Scientist: The target is a DUF3892 domain-containing protein from Cellulomonas.

Target sequence: MSIRITHIRLSDGIRDHEHITDVRWTSREDHGEGVSSSAAVVKWIDKEGGRAFVGSNGTEQRVTTVHPAFGTAHLRTCADGSWTDNLLALDEF

Starting nanobody, numbered sequentially along the chain: DVQLVESGGGSVQAGGSLRLSCAASGKTLSDLGIGWFRQAPGKEREGVAAGRLEYGMEYYADSVKGRFTVSLDNAENTVYLQMNSLKPEDTALYYCAARLSRSMFSLSPENYDYWGQGTQVTVSS

Structure prediction before any mutation:
């Protein structure tokens, strides 16, 4: 099971990774669509090996979890061993 | 070793609501991938909702999104399907299903290991 994140919800209108509160996503294997908190997706990736992506058609980037020493665990995209900001480019919902 | 029992089906008018229950024994539902499925007469069984409910990861078929909601009651080891704004097209035998794979949940019935007996939902116009 893997998902494509298509939209983000931001707290207080602040566009950064720690303010992404919820994501809308689609299943990459069937026609399902869901909405989950960022915390839920972090736990799903960490605890169950869940796979999440942003983008499509050969431009997909893997979503990973970030656990800062100070601050909130959150989601970020990654390409070639470096973090990227493709989640922040998504439309809000 | 996992037993699932659905309940809460019945007859309602179009636009009405029903809540289905799926009680489990043998394993804790919070440790499983959960799916709700339905089968109308003469049609193949289709997925309506699936998820890993302990983490709040769930999703819905396009035909029911916005109308159906799944939830988990850990204390009762029971999953619910809240069905609102029901249409005659929702008439079917509804099944609860569970899968042992911790990372896997889908709307595809072949991915599920345990099935309930089903509960009938009938929506009249």
């Amino acid at each position: 099971m893997s998902i494509r994140i298509t939209h983000i919800r931001l707290s207080d209108g602040i566009r950064d990774h720690e303010h992404i509160t919820d994501v809308r996503w689609t299943s990459r294997e069937d026609h399902g669509e869901g909405v989950s908190s960022s915390a839920a997706v972090v736990k799903w990736i960490d605890k169950e090996g869940g796979r999440a992506f942003v983008g499509s058609n050969g431009t997909e980037q893997r979503v990973t979890t970030v656990h800062p020493a100070f601050g909130t665990a959150h989601l970020r995209t990654c390409a070639d061993g470096s973090w990227t900001d493709n989640l922040l480019a998504l439309d809000e919902f | 070793d996992v037993q699932l029992v659905e309940s809460g089906g019945g007859s309602v008018q179009a636009g009405g609501s029903l809540r289905l229950s799926c009680a489990a024994s043998g394993k804790t539902l919070s440790d499983l991938g959960i799916g709700w499925f339905r089968q109308a007469p003469g049609k193949e069984r289709e997925g309506v909702a699936a998820g890993r409910l302990e983490y709040g990861m769930e999703y819905y078929a396009d035909s029911v999104k916005g109308r159906f909601t799944v939830s988990l009651d850990n204390a009762e080891n029971t999953v619910y399907l809240q069905m609102n704004s029901l249409k005659p097209e929702d008439t079917a035998l509804y099944y609860c299903a569970a899968r042992l794979s911790r990372s896997m949940f889908s709307l595809s019935p072949e991915n599920y290991d345990y099935w309930g007996q089903g509960t009938q939902v009938t929506v009249s116009s």

All structures and effects on binding here come from computation rather than experiment.

What happens with Ser103 to Ala, Phe105 to His and Leu107 to Ile in the binder's CDR3?

Colleague: The modelled interface deteriorates. Neither the start nor this mutant can be placed reliably on the target, so contacts offer no explanation. The start remains our reference.

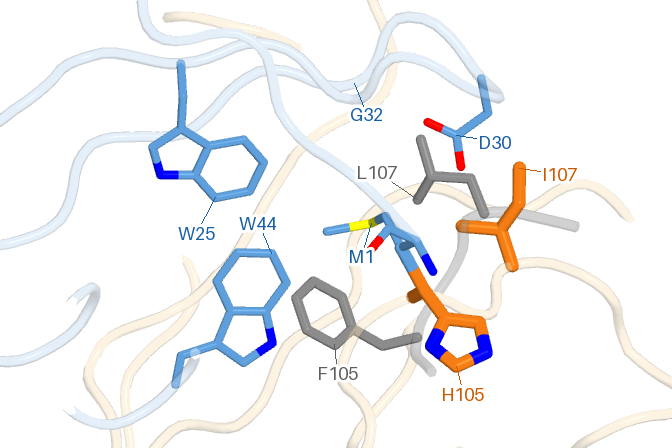
Phe105 to His and Leu107 to Ile near target Met1, Asp30 and Trp44, with old side chains gray, new ones orange and target residues blue. Only one of the repeated predictions is pictured each time, with dashes for its possible hydrogen bonds; the description keeps to bonds found in a majority of the models.

Scientist: And Tyr55 to Gln and Glu58 to Asn in CDR2, with Arg102 to Ile in CDR3?

Colleague: The predicted effect is negative. The binder's placement is still uncertain, and none of these mutations is kept.

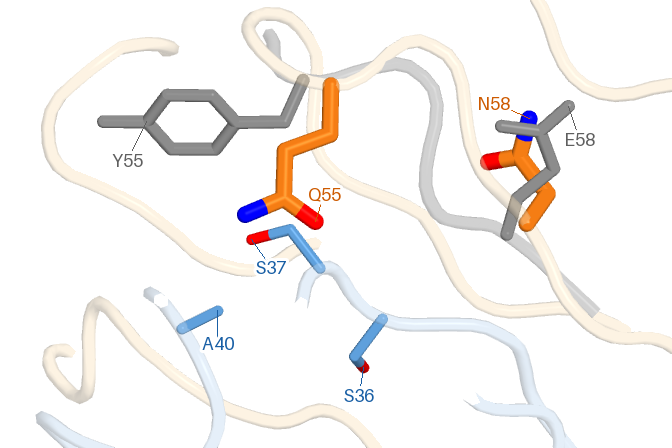
Tyr55 to Gln and Glu58 to Asn near target Ser36, Ser37 and Ala40, with the old binder laid onto the new pose.

Scientist: What about Glu54 to Ser, Tyr55 to Ile and Glu58 to Ser in CDR2, plus Ser103 to Ala?

Colleague: The modelled interface improves greatly, and this becomes the reference. A definite pose appears, with the binder's Ile55 against Lys43, Trp44 and Glu48 on the target helix. Its Ala103 also meets Glu48, Ser58 grazes the target strands, and Ser54 has no lasting contact. Branched, nonpolar isoleucine plausibly suits the tryptophan ring and neighbouring side-chain carbons, while shedding two glutamates may ease the approach to an acidic surface. No single mutation can take the credit.

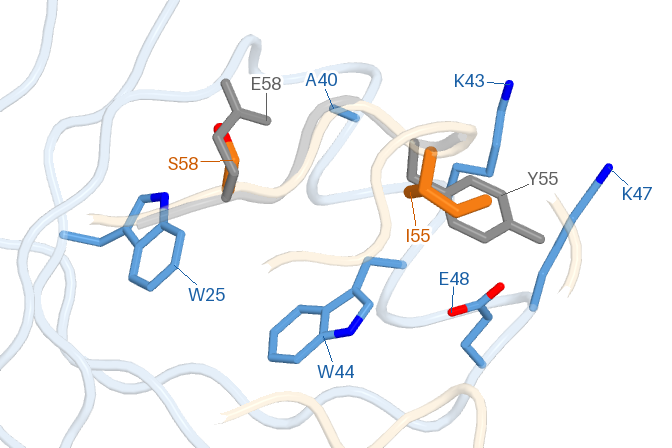
Tyr55 to Ile and Glu58 to Ser with target Trp25, Lys43, Trp44 and Glu48.

Scientist: How does that reference respond to Ile55 to Val, Phe105 to Trp, Ser106 to Ala and Leu107 to Ile?

Colleague: With a strongly negative predicted effect, and its pose becomes uncertain. In the reference, the binder's Phe105 rests on target Met1 and Trp44. Leu107 lies against target Asp30 and hydrogen-bonds to it through the backbone, while Ser106 just brushes it. These mutations are chemically mild, so shape may matter here.

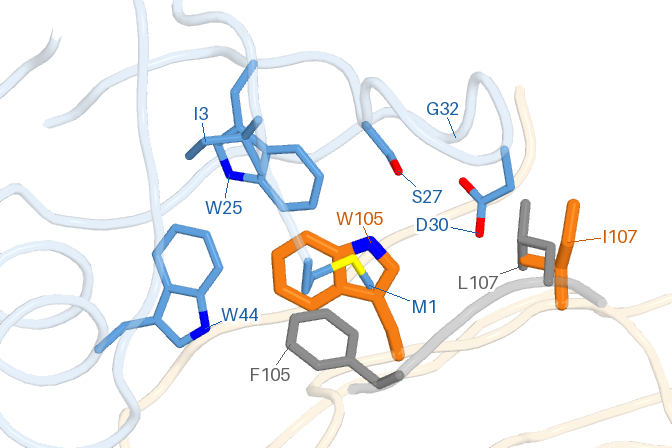
Phe105 to Trp and Leu107 to Ile with target Met1, Asp30 and Trp44.

Scientist: Suppose we take Arg52 to Asn and Tyr59 to Phe in CDR2, with Arg102 to Thr.

Colleague: The modelled interface deteriorates sharply, leaving no dependable pose. Both binder arginines contact target Glu48 in the reference, Arg52 through a salt bridge. Tyr59 spreads across target Met1, Trp25, Ser27, Asp30, Gly32 and Glu33, and hydrogen-bonds to Asp30. Losing the charges, the tyrosine hydroxyl or both could be responsible.

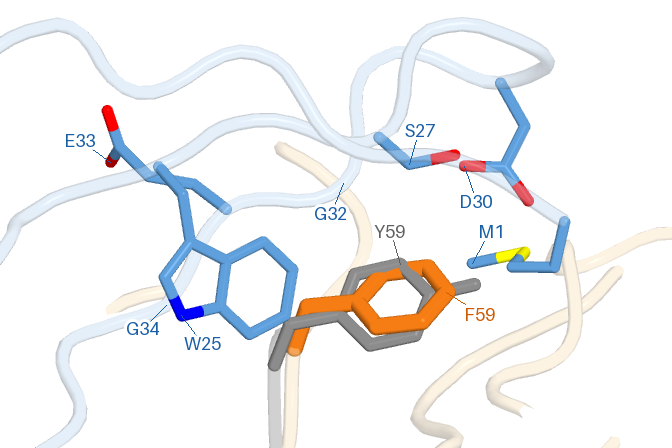
Tyr59 to Phe with target Trp25, Ser27, Asp30 and Glu33.

Scientist: What comes of Ser58 to Thr, Tyr59 to Lys and Leu107 to Glu?

Colleague: A large negative predicted effect. The new contacts cannot be trusted, but lysine lacks the broad ring of the binder's Tyr59, and Glu107 would probably bring negative charge beside target Asp30.

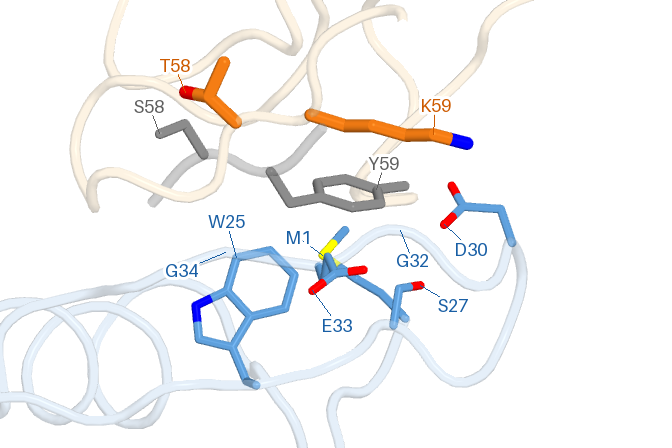
Tyr59 to Lys and Ser58 to Thr with target Trp25, Asp30 and Gly34.

Scientist: And Tyr59 to Gly, with Met104 to Ile and Phe105 to Ala in CDR3?

Colleague: The modelled interface deteriorates severely, and the binder has no clear placement. Two contacting aromatic rings disappear, and Met104, which lies against target Met1 in the reference, becomes branched. Lost nonpolar packing is a likely cause.

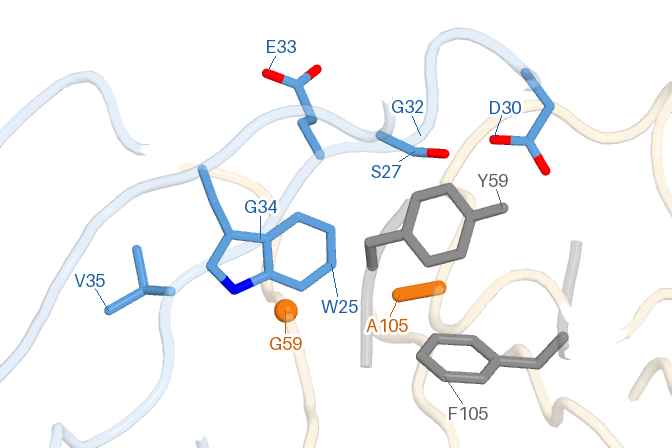
Tyr59 to Gly and Phe105 to Ala with target Trp25, Ser27 and Asp30.

Scientist: How about Ile55 to Trp and Met57 to Phe in CDR2, with Phe105 to Tyr and Ser106 to Tyr?

Colleague: The predicted effect is strongly negative. In the reference, the binder's Met57 nestles among target Trp25, Val41 and Trp44, a hydrophobic patch between strand and helix. Rigid rings may fit poorly where flexible methionine and compact isoleucine sit, though the mutant gives no reliable pose to check.

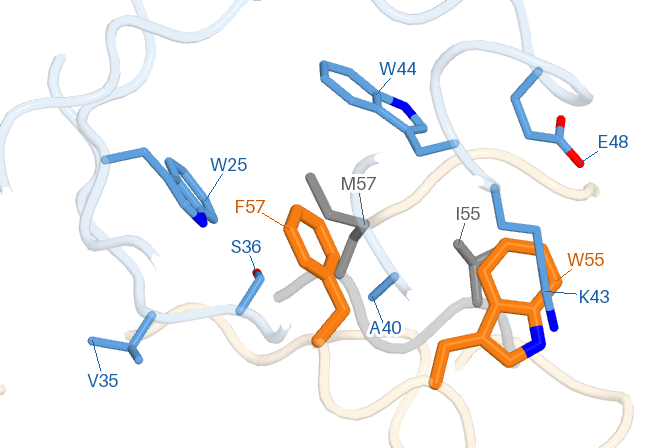
Met57 to Phe and Ile55 to Trp with target Trp25, Lys43 and Trp44.

Scientist: What do Ile55 to Gln, Tyr59 to Arg and Leu107 to His do?

Colleague: They make the modelled interface deteriorate greatly, and the pose is unresolved. Three binder side chains that supply packing become more polar. Arginine might seem suited to target Asp30 and Glu33, but in this combination charge apparently cannot replace the original fit.

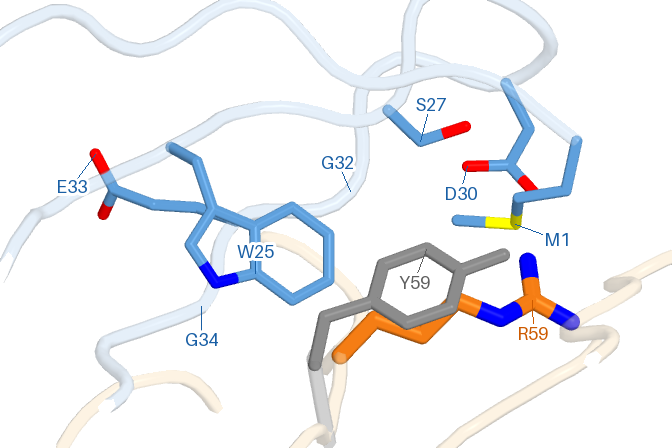
Tyr59 to Arg near target Trp25, Asp30 and Glu33, with the mutant laid onto the earlier design's pose.

Scientist: What about Arg99 to Asn, Ser101 to Arg and Ser108 to Tyr, all in CDR3?

Colleague: The predicted effect is positive, and all three enter the reference. Where the binder's Ser108 has no persistent contact, Tyr108 leans on target Glu29 and Asp30 and hydrogen-bonds to the Glu29 backbone. Positions 99 and 101 lack steady contacts both before and after. Tyrosine's longer reach to this target loop is the visible explanation, although it is not tested alone.

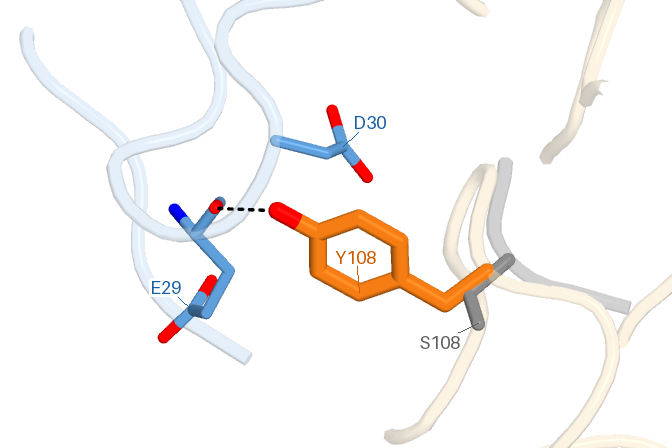
Ser108 to Tyr with target Glu29 and Asp30.

Scientist: And Ile55 to Arg, Gly56 to Asn and Met57 to Phe, all in CDR2?

Colleague: Here the modelled interface deteriorates sharply, with no settled pose. The reference's Gly56 makes a backbone hydrogen bond to target Ser36, while Ile55 and Met57 flank it and contact the helix. Enlarging all three may prevent that close approach.

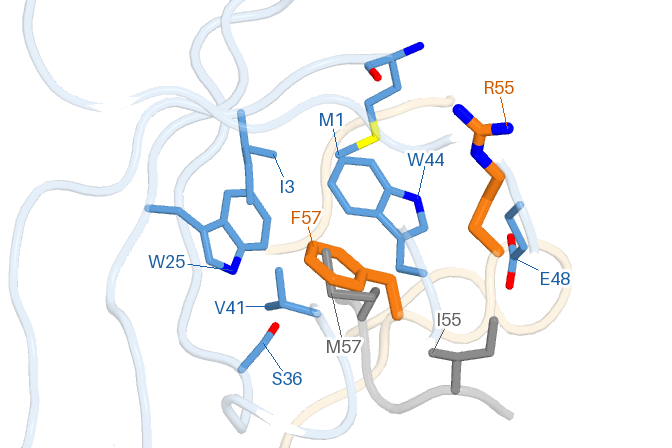
Met57 to Phe and Ile55 to Arg with target Trp25, Val41, Trp44 and Glu48.

Scientist: Take Gly56 to Lys, Tyr59 to Phe, Met104 to Phe and Leu107 to Tyr.

Colleague: That mutant has a strongly negative predicted effect and cannot be positioned with confidence. The binder's Met104 only skims target Met1 in this reference, but the other three positions all make hydrogen bonds, to target Ser36 or Asp30. Added bulk and the missing hydroxyl at 59 could disrupt them.

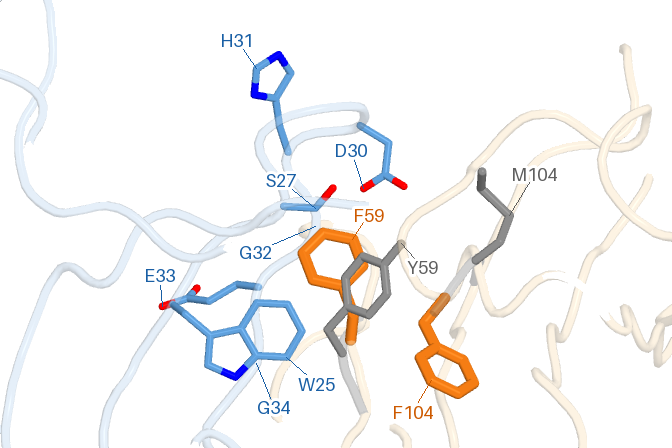
Tyr59 to Phe and Met104 to Phe near target Trp25, Asp30 and Glu33, with the mutant laid onto the earlier design's pose.

Scientist: What follows from Arg52 to Lys, Gly56 to Leu and Arg102 to Asp?

Colleague: A large deterioration of the modelled interface. The binder's Lys52 preserves the salt bridge to target Glu48, but Asp102 puts a like charge near that glutamate, and Ile55 loses contact with it. Leu56 gives up the backbone hydrogen bond and merely grazes target Ser36 and Ala40. A new backbone hydrogen bond from binder Ala103 to Glu48 apparently cannot compensate.

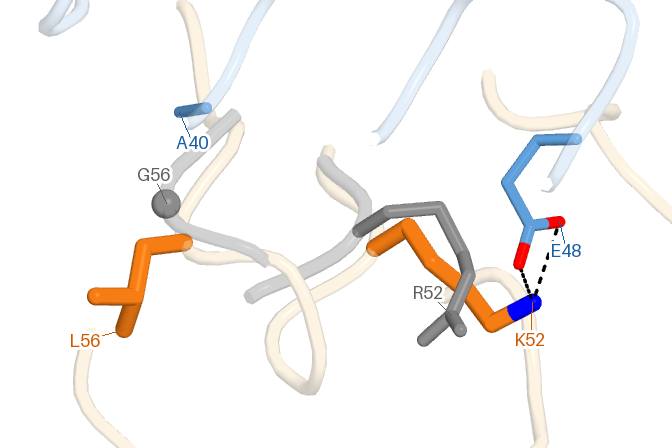
Gly56 to Leu and Arg52 to Lys with target Ala40 and Glu48.

Scientist: How do Ser58 to Tyr, Tyr59 to Phe and Phe105 to Leu fare?

Colleague: Their predicted effect is strongly negative. The binder's Tyr58 remains as peripheral as serine, and Leu105 still meets target Met1 and Trp44. Phe59 retains most ring contacts but loses target Met1 and the hydrogen bond to Asp30. That suggests the hydroxyl matters, though the other mutations may contribute.

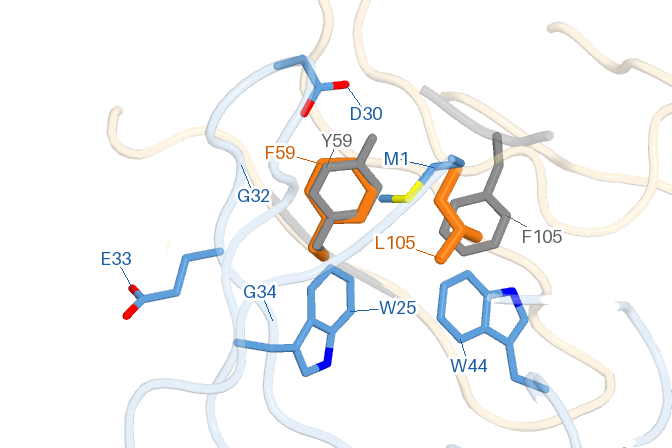
Tyr59 to Phe and Phe105 to Leu with target Met1, Trp25, Asp30 and Trp44.

Scientist: And Ile55 to Tyr, Ser58 to Glu and Ala103 to Ser, which restore three starting residues?

Colleague: The modelled interface deteriorates greatly. The binder's Tyr55 gains contact with target Lys47 and a hydrogen bond to Glu48, but leaves Ala40 and Trp44. Positions 58 and 103 make only glancing contacts either way. Nonpolar packing on the helix may be worth more than the added bond, and the charge of Glu58 may also hurt.

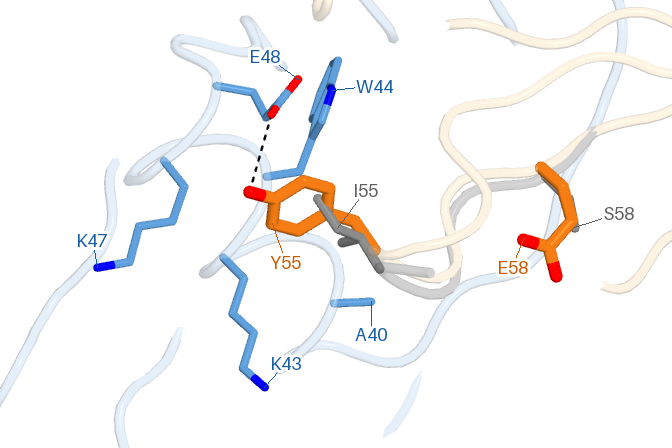
Ile55 to Tyr and Ser58 to Glu with target Ala40, Trp44, Lys47 and Glu48.

Scientist: What of Arg52 to Gly, Tyr59 to His and Leu107 to Tyr?

Colleague: The predicted effect is heavily negative, with no trustworthy pose. Glycine cannot form the salt bridge to target Glu48, and the other two mutations may disturb the binder's hold on target Asp30.

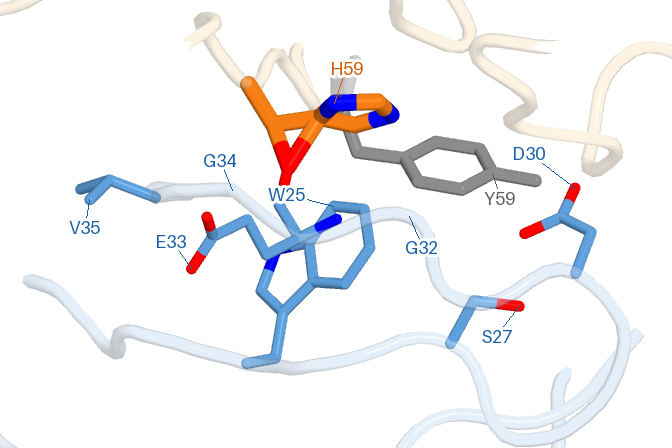
Tyr59 to His with target Trp25, Ser27, Asp30 and Glu33.

Scientist: And Gly33 to Asn in the binder's CDR1, Arg52 to His in CDR2 and Leu100 to Asp in CDR3?

Colleague: The modelled interface improves, making this the reference. The binder's His52 rests against target Glu48 in place of the salt bridge, and Met104 gains contact with target Glu29. Binder positions 33 and 100 have no steady contacts before or after. Its Arg101 forms a salt bridge with Glu48 in this design, which may make Arg52 dispensable, but the contacts do not fully explain the gain.

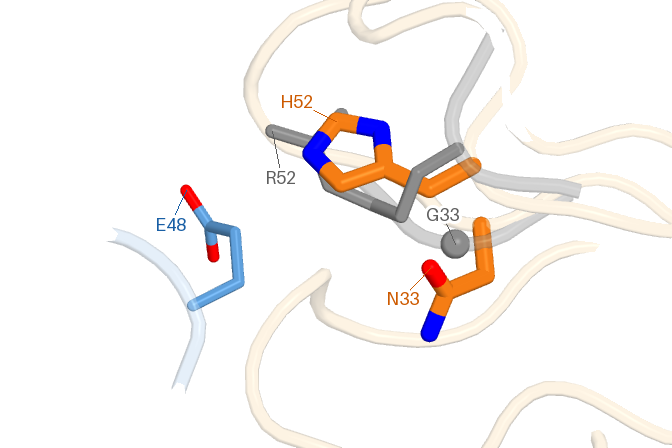
Arg52 to His and Gly33 to Asn with target Glu48.

Scientist: Which design is best overall?

Colleague: That one, with a confidently modelled interface that is greatly improved over the start. It combines Glu54 to Ser, Tyr55 to Ile, Glu58 to Ser and Ser103 to Ala; then Arg99 to Asn, Ser101 to Arg and Ser108 to Tyr; and the three mutations just discussed.

Final sequence: DVQLVESGGGSVQAGGSLRLSCAASGKTLSDLNIGWFRQAPGKEREGVAAGHLSIGMSYYADSVKGRFTVSLDNAENTVYLQMNSLKPEDTALYYCAANDRRAMFSLYPENYDYWGQGTQVTVSS

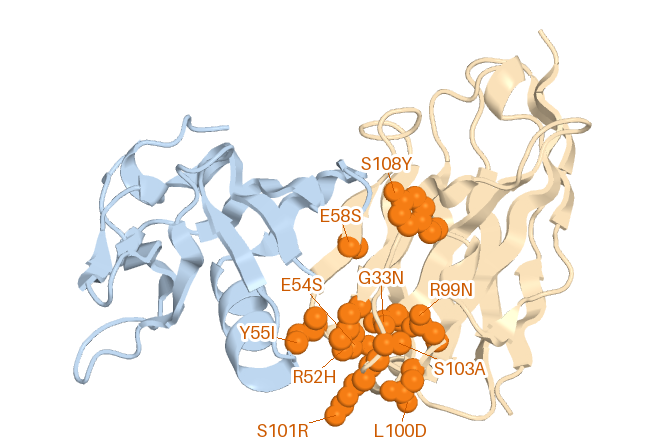
The whole final complex, with the target pale blue, the binder pale orange and side chains that differ from the start as orange spheres.

Scientist: So what does this target want from a binder?

Colleague: The predictions favor closely fitted nonpolar side chains around target Trp44: the binder's Ile55 on the helix, flexible Met57 toward Trp25 and Val41, and aromatic Phe105 beside Met1. They favor glycine at binder position 56, with its backbone bonded to target Ser36, and tyrosine at 59, offering a broad ring and a hydroxyl for target Asp30.

The binder's Met104, Leu107 and Tyr108 cover the target loop at Glu29 and Asp30, the latter two adding hydrogen bonds. Target Glu48 is met by His52 and positively charged Arg101. The binder's framework engages target Glu33 through a backbone hydrogen bond from Tyr60 and a salt bridge from Lys65.

The predictions disfavor added bulk at binder positions 55 to 57, replacing Tyr59 or Phe105 even with close relatives, and acidic side chains at 102 or 107, which face the target's own acids. Because every mutant carries several mutations, these preferences remain inferences from combinations.